# Reading the interface between a minibinder and ATP synthase subunit delta

The starting design is a 72-residue minibinder that lays its helices 1 and 3 against ATP synthase F1 subunit delta from Clostridiaceae. All structures and binding effects described here are computed, and none is measured.

Target sequence, possibly a single domain: MAKLVSKVYGDALFEEALERQEVDALFEEVKSLQAVFVNNQDLAGLLDNPKIGKEEKNGIIQEVFGGRVSETLMGFLTVIVEKGRQKEINAICEYFINTVKEYKKIGVAYVTSAVELKEEQKAQLLGKTAWHNQLSGV

Starting binder: DLKKAILAILERFAEKIKKSGNPDLIKRYDELYSEVTNNPDFTEKDFKKFLRAIHRLMDDLEKDEEEKAKAQ

Computed backbone of the complex, before any changes:
């Protein structure tokens, strides 16, 4: 169960990071986020308290992380709390971090072995709403 | 600013603690708020300490509400 949740949520964040061209930035932000939760286990404990409403939990997240992480990561955290997955935050972060590390290994090998560069101009598309759609069944 | 974050979190819970009607919880909240406010050199160690205190206070509020529900 925990392994499946971390995969679904971690993959969703990684796909969004790729589409927004924010992989490196989110990589650093997610490492910092994980460190905060590891060093302050009472934060997850508060987020898990059933007497604290979801709006209040989102407020706590905003007070601790607001202005320190991207809107992409803030939106992702909001969905994690709305889905009641706050206990899985460390595992989700670990999954995402490892996914980016593997992606960078593939990217390095590709550049080393291939000379051809693809030119792509991307239309930007998804925000918080796309994540709710991706995670609605999980 | 870690001190501001802790104060903002405390302030979000003020009404829940007050509405509990539990004098021990209210006293603990007031003492905690005062201790944070009067801390001139707020550090990361203080953040961890006060976050733990808030976590315990809210756990005890949950237990208080469960016991009142049983009495009904």
């Amino acid at each position: 169960m925990a392994k499946l949740v971390s995969k679904v949520y971690g993959d969703a964040l990684f796909e969004e990071a790729l589409e927004r061209q924010e992989v490196d930035a989110l990589f650093e932000e997610v490492k910092s986020l994980q460190a905060v939760f590891v060093n302050n286990q009472d934060l997850a404990g508060l987020l898990d308290n059933p007497k604290i409403g979801k709006e209040e939990k989102n407020g706590i997240i905003q007070e601790v992380f607001g202005g320190r992480v991207s809107e992409t990561l803030m939106g992702f955290l909001t969905v994690i709390v709305e889905k009641g997955r706050q206990k899985e935050i460390n595992a989700i972060c670990e999954y995402f971090i490892n996914t980016v590390k593997e992606y960078k290994k593939i990217g390095v090998a590709y550049v080393t072995s291939a000379v051809e560069l693809k030119e792509e101009q991307k239309a930007q598309l998804l925000g918080k709403t796309a994540w709710h759609n991706q995670l609605s069944g999980v | 600013d870690l001190k501001k974050a802790i104060l903002a979190i405390l302030e979000r819970f003020a009404e829940k603690i007050k509405k509990s009607g539990n004098p021990d919880l209210i006293k603990r909240y007031d003492e905690l708020y005062s201790e944070v406010t009067n801390n001139p050199d707020f550090t990361e160690k203080d953040f961890k300490k006060f976050l733990r205190a808030i976590h315990r206070l809210m756990d005890d509020l949950e237990k208080d509400e469960e016991e009142k529900a049983k009495a009904q």

On binder helix 1, I9 and F13 meet the target's I60, while R12 and K16 form salt bridges with the target's E63 and E56. Binder helix 3 runs from F47, beside the target's N40, through L51, H55 and M58, along the target's D42 to I52, and on to E62 and E65, by the target's K51.

Each trial mutates the binder and is compared with the reference, the best design up to that point.

## Trial 1: F13I

With F13I, computed binding goes up. The helix 1 phenylalanine rests against the target's I52 and I60, whereas isoleucine makes no lasting contact. Elsewhere, binder A5 reaches the target's V64 and binder K16 leans on the target's K51, although binder L51 and H55 lose the target's L46. A smaller hydrophobic side chain may let helix 1 settle more comfortably. F13I enters the reference.

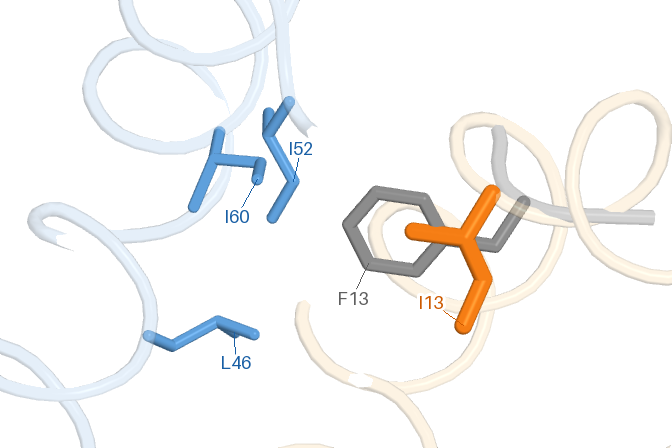
F13I near the target's L46, I52 and I60, with the old side chain gray, the new one orange and target residues blue. Here and below, any dashes link polar atoms that lie close in one sampled model; a bond that most other predictions lack is treated as absent in the text.

## Trial 2: H55R, E62I

H55R and E62I together make the design less likely to bind, by the model. On helix 3, arginine replaces histidine's hydrogen bond to the target's D42 with a salt bridge. Isoleucine at binder position 62 touches the target's N49 and P50 but gives up the target's K51, a natural neighbor for glutamate. Either mutation could be responsible, and neither is kept.

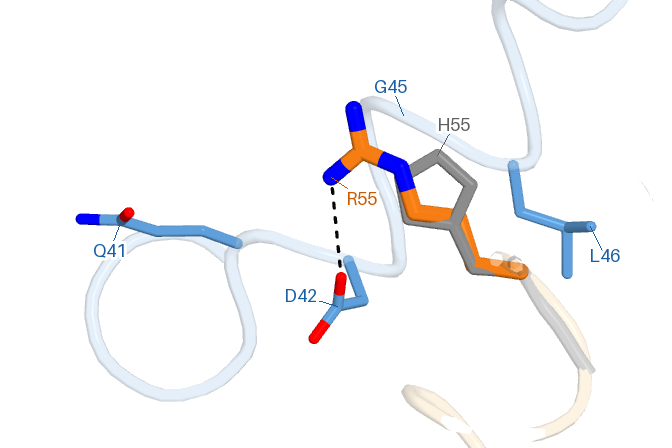
H55R beside the target's D42, G45 and L46.

## Trial 3: D1S, L2E

Computed binding rises with D1S and L2E. Both sit at the binder's N-terminus, where D1 only grazes the target's R68 and neither new residue holds a contact. The interface does not explain the gain, though serine and glutamate generally suit the start of a helix. Both mutations are carried forward.

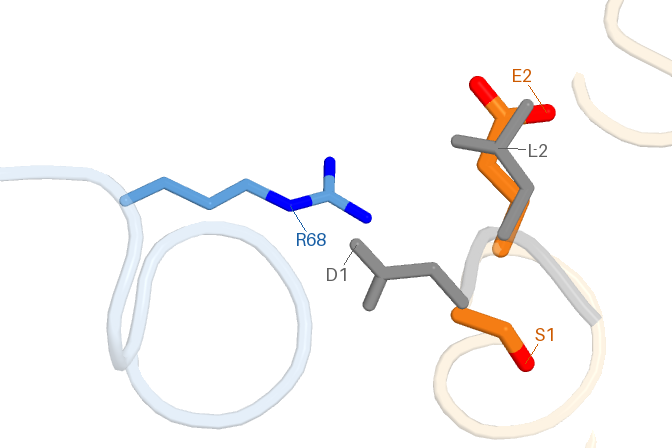
D1S and L2E with the target's R68.

## Trial 4: A8I, D59T

The pair A8I and D59T leaves computed binding about level. On helix 1, isoleucine trades alanine's contact with the target's E63 for the target's E56, G59 and I60. Binder S1 and K4 pick up the target's E63, but binder A5 loses it and the target's V64. On helix 3, threonine drops aspartate's hydrogen bond to the target's N49. Gains and losses may cancel, and the reference stands.

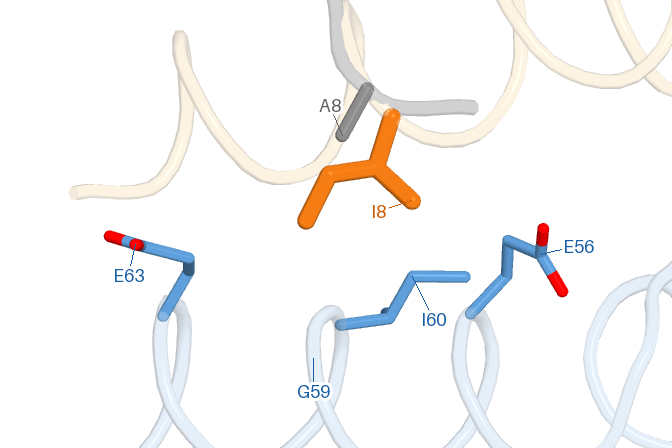
A8I near the target's E56, G59, I60 and E63, with the old binder laid onto the new pose.

## Trial 5: R12S, R52F

Under R12S and R52F, computed binding drops steeply. The variant cannot be placed reliably, so its contacts are unknown. In the reference, R12 on binder helix 1 lies against the target's G59, and R52 on binder helix 3 forms a salt bridge with the target's D42. Serine offers little covering surface and phenylalanine cannot pair with an acid, but their effects cannot be separated. Both are discarded.

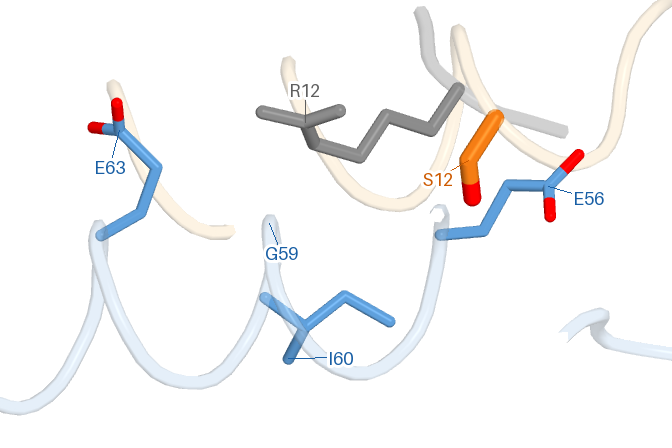
R12S with the target's E56, G59, I60 and E63.

## Trial 6: I13F, K49A, H55R

By the model, I13F, K49A and H55R leave the design far less likely to bind. The restored phenylalanine again touches the target's I52 and I60, and the contacts gained in trial 1 disappear. Binder R55 pairs with the target's D42, while binder position 49 has no regular partner in either form. The result agrees with the earlier preference for isoleucine at binder position 13, though the other mutations may contribute. None is retained.

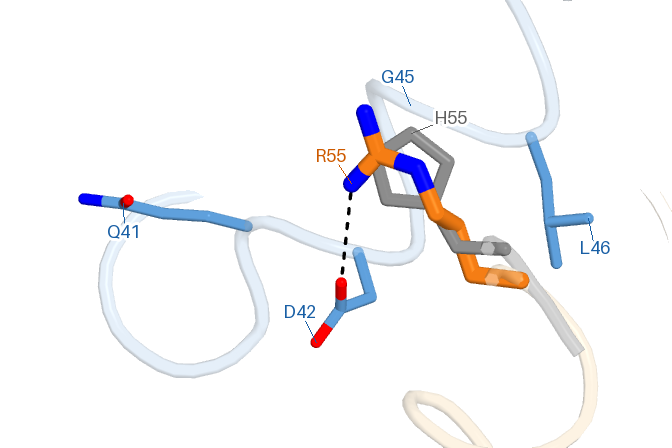
H55R among the target's Q41, D42, G45 and L46.

## Trial 7: R52K

R52K alone makes little difference to computed binding. Lysine on helix 3 still lies against the target's D42 but lacks arginine's salt bridge. That bridge therefore seems dispensable, at least while a long, positive side chain remains. The reference keeps arginine.

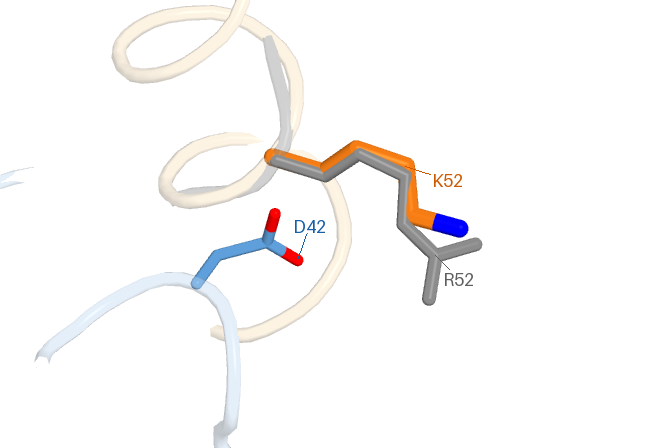
R52K next to the target's D42.

## Trial 8: L51G, M58E, E62L

Computed binding falls sharply with L51G, M58E and E62L, and no trustworthy pose emerges. In the reference, binder L51 covers the target's D42 and L43, binder M58 the target's L46 and I52, and binder E62 the target's P50 and K51. Glycine removes a side chain and tends to weaken helices, glutamate brings charge to a hydrophobic patch, and leucine removes an acid near a lysine. Any could hurt, and all are dropped.

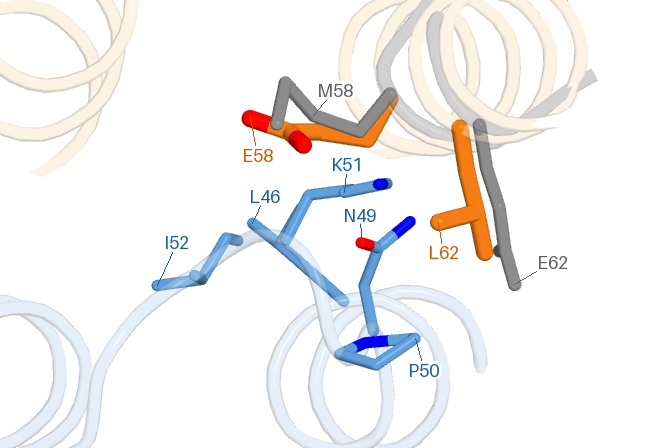
M58E and E62L near the target's L46, N49, P50, K51 and I52, with the variant laid onto the earlier design's pose.

## Trial 9: R12V, R52K, D64S

Combining R12V, R52K and D64S makes the design more likely to bind, by the model. Binder V12 touches the target's E56, where arginine touched the target's G59. Binder I9 gains the target's L46 and binder M58 lies closer against the target's N49, while binder E62 loses the target's K51. Binder K52 behaves as before, and binder position 64 stays off the interface.

Since R52K was neutral alone, the gain probably involves the other mutations, perhaps through compact valine letting helix 1 fit more closely. All three join the reference.

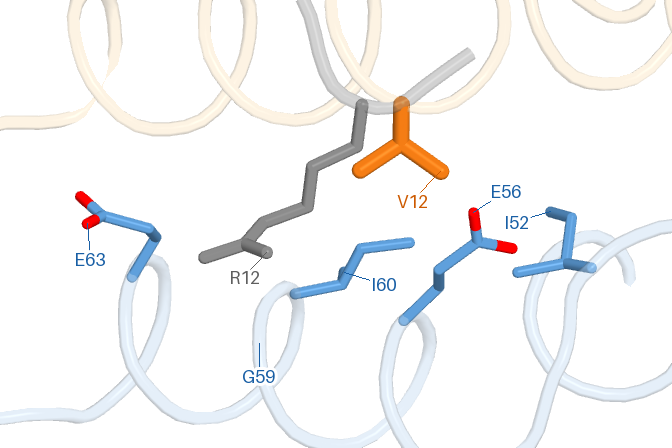
R12V with the target's I52, E56, G59 and I60.

## Trial 10: I9V, K16R, E62D

I9V, K16R and E62D send computed binding far down. The shorter binder V9 keeps the target's I60 but loses the target's L46. Binder K16 has a salt bridge to the target's E56 and a hydrogen bond to the backbone of the target's K51. Arginine loses both and sits near that lysine's positive charge. Binder D62 adds a hydrogen bond to the target's N49 and a salt bridge to the target's K51, apparently without compensating. The reference is unchanged.

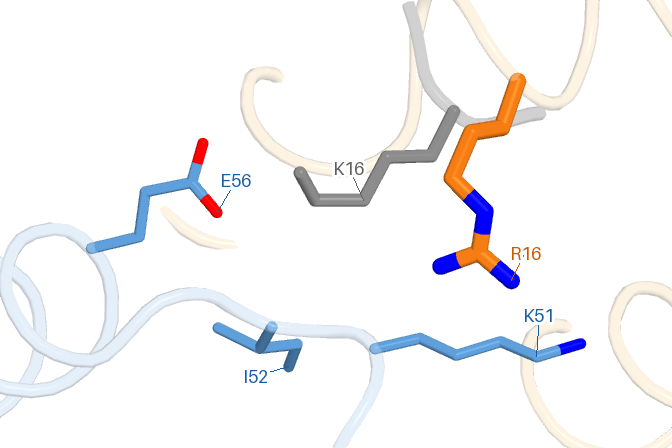
K16R beside the target's K51, I52 and E56.

## Trial 11: F47A

With F47A, the design is much less likely to bind, by the model. The helix 3 phenylalanine lies against the target's N40, a contact alanine does not hold. Binder L51 also loses the target's D42 and L43, and binder A5 loses the target's V64. The ring thus appears to help seat both helices, and it stays.

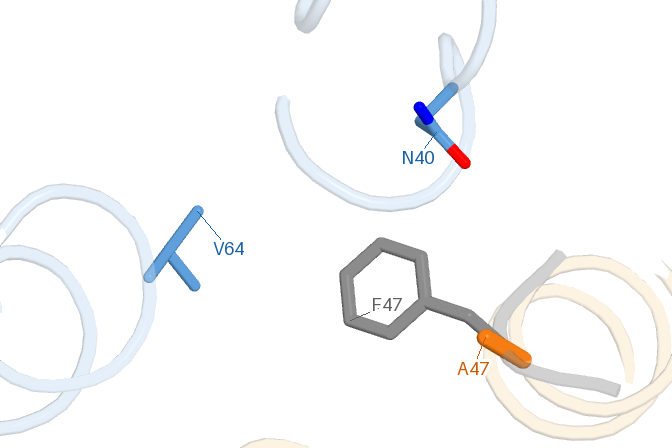
F47A with the target's N40 and V64.

## Trial 12: K16R, H55R

Together, K16R and H55R bring computed binding down heavily, leaving no dependable pose to inspect. Both replace polar links, from binder K16 to the target's K51 and E56 and from binder H55 to the target's D42. Arginine's broad, charged tip may fit these sites poorly, but the pair cannot show which matters more. Neither is adopted.

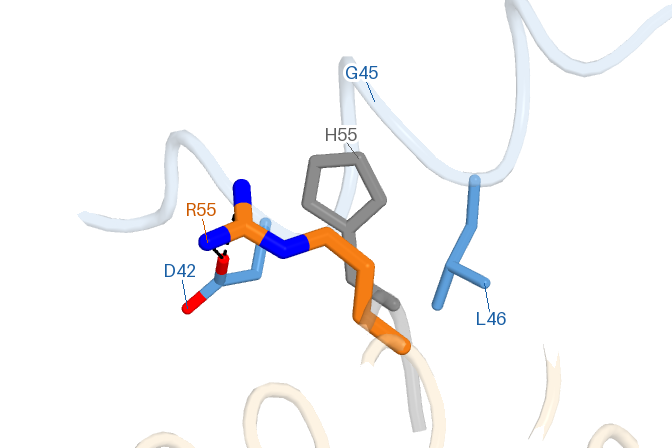
H55R near the target's D42, G45 and L46.

## Trial 13: S1E, F47Q, M58S

The variant with S1E, F47Q and M58S is far less likely to bind, by the model, and its placement is uncertain. Binder S1 only brushes the target's R68. The helix 3 mutations seem likelier causes, since glutamine replaces the ring beside the target's N40, and serine is probably too small and polar to cover the target's L46 and I52 as methionine does. The reference remains.

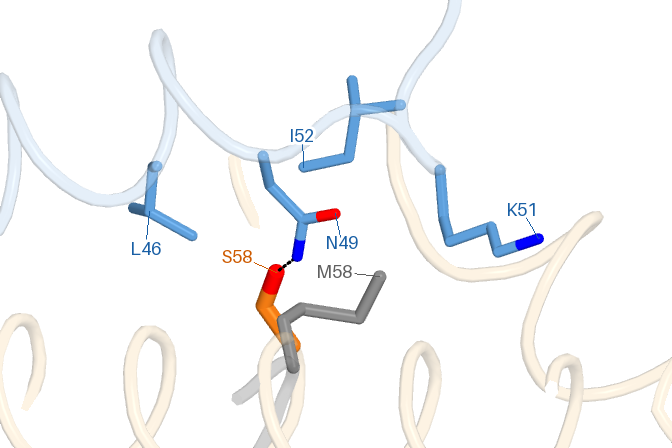
M58S with the target's L46, N49, K51 and I52.

## Trial 14: K16R

On its own, K16R lowers computed binding greatly. Arginine again loses the salt bridge to the target's E56 and the backbone hydrogen bond, and approaches the like charge of the target's K51. The pose shifts, with binder A8, L51 and I54 losing the target's E63, D42 and L46, respectively. Lysine's geometry seems to matter beyond its charge, and this mutation could account for much of the loss in trials 10 and 12. Lysine is kept.

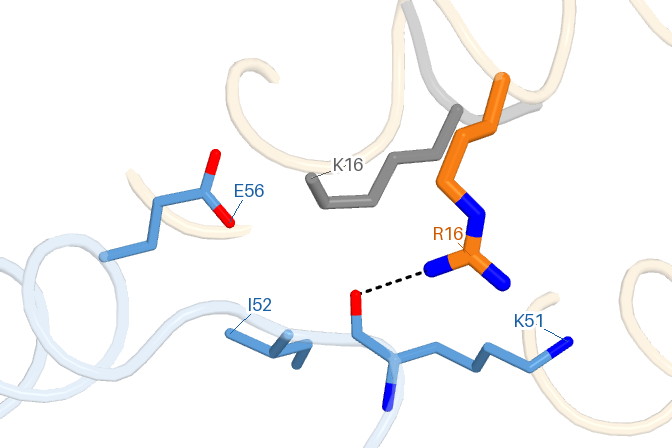
K16R among the target's K51, I52 and E56.

## Trial 15: F47S

Computed binding goes down with F47S. Like alanine, serine lets go of the target's N40, and binder L51 loses the target's D42 and L43, this time touching the target's N40 instead. The contacts do not clearly explain why the loss is milder than with alanine, but both results suggest a need for bulk here. Phenylalanine stays.

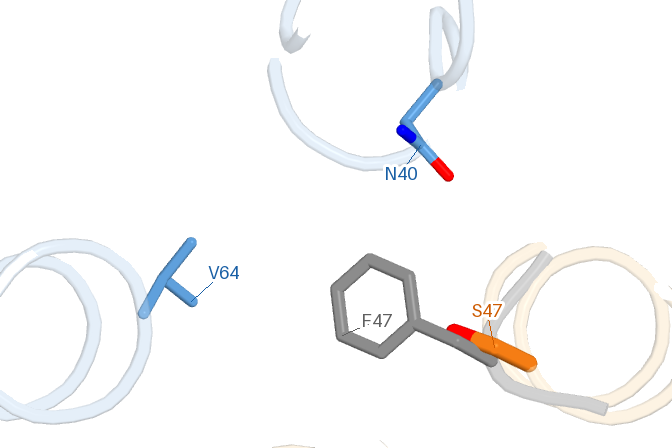
F47S near the target's N40 and V64.

## Trial 16: A5E, A8P, F47V

A large fall in computed binding follows A5E, A8P and F47V. Binder E5 exchanges contact with the target's E63 and V64 for a salt bridge to the target's R68. Binder P8 still touches the target's E63, but proline tends to disrupt a helix. Binder V47 misses the target's N40, and binder I9 loses the target's L46. With several plausible causes, no single one can be blamed. The variant is set aside.

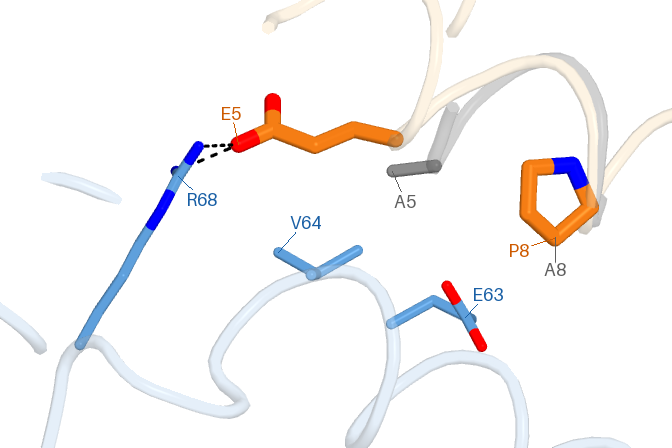
A5E and A8P with the target's E63, V64 and R68.

## Trial 17: H55Y

H55Y leaves the design less likely to bind, by the model. Tyrosine keeps contact with the target's D42 and G45 and adds the target's L46, but loses histidine's hydrogen bond to that aspartate. Binder I9 also loses the target's L46. The larger ring may crowd a site that suits a compact hydrogen-bonding partner. Histidine is retained.

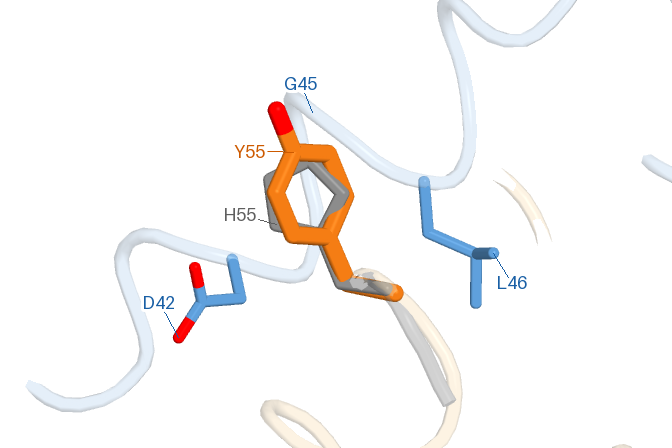
H55Y beside the target's D42, G45 and L46.

## The final design and what the target favors

The best design is the reference from trial 9, carrying D1S, L2E, R12V, F13I, R52K and D64S. Its computed binding is far above that of the start, and its interface is predicted with confidence.

Final binder: SEKKAILAILEVIAEKIKKSGNPDLIKRYDELYSEVTNNPDFTEKDFKKFLKAIHRLMDDLEKSEEEKAKAQ

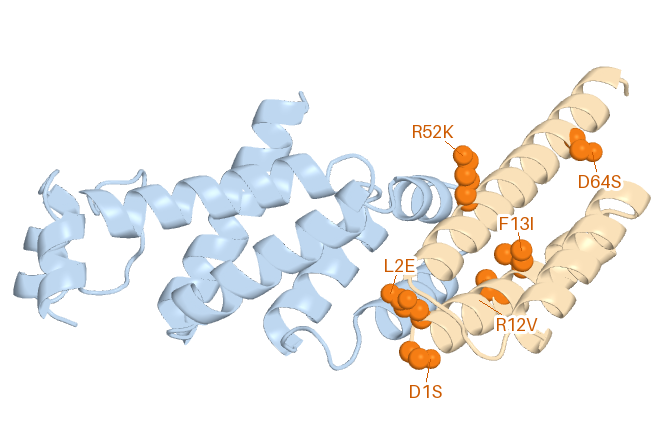
The whole final complex, with the target pale blue, the binder pale orange and side chains that differ from the start as orange spheres.

The predictions most clearly favor binder K16, linking the target's E56 and K51 backbone, binder F47, with its large ring against the target's N40, and binder H55, hydrogen-bonding to the target's D42. Every single substitution tried at these positions lowers computed binding.

Binder I9, L51, I54 and M58 cover the target's hydrophobic L43, L46, I52 and I60. They appear to need substantial nonpolar side chains, although I54 is untested and the others change only in combinations. On binder helix 1, the predictions prefer isoleucine to phenylalanine at 13 and, less certainly, valine at 12. Binder position 52 accepts either lysine or arginine.

The predictions argue against arginine at binder position 16, small residues at 47 and tyrosine at 55. Grouped mutations also caution against arginine at 55, glycine or proline within the binding helices, and polar residues at 58. An added salt bridge or extra contact is no reason to expect tighter binding if it comes at the cost of this fit.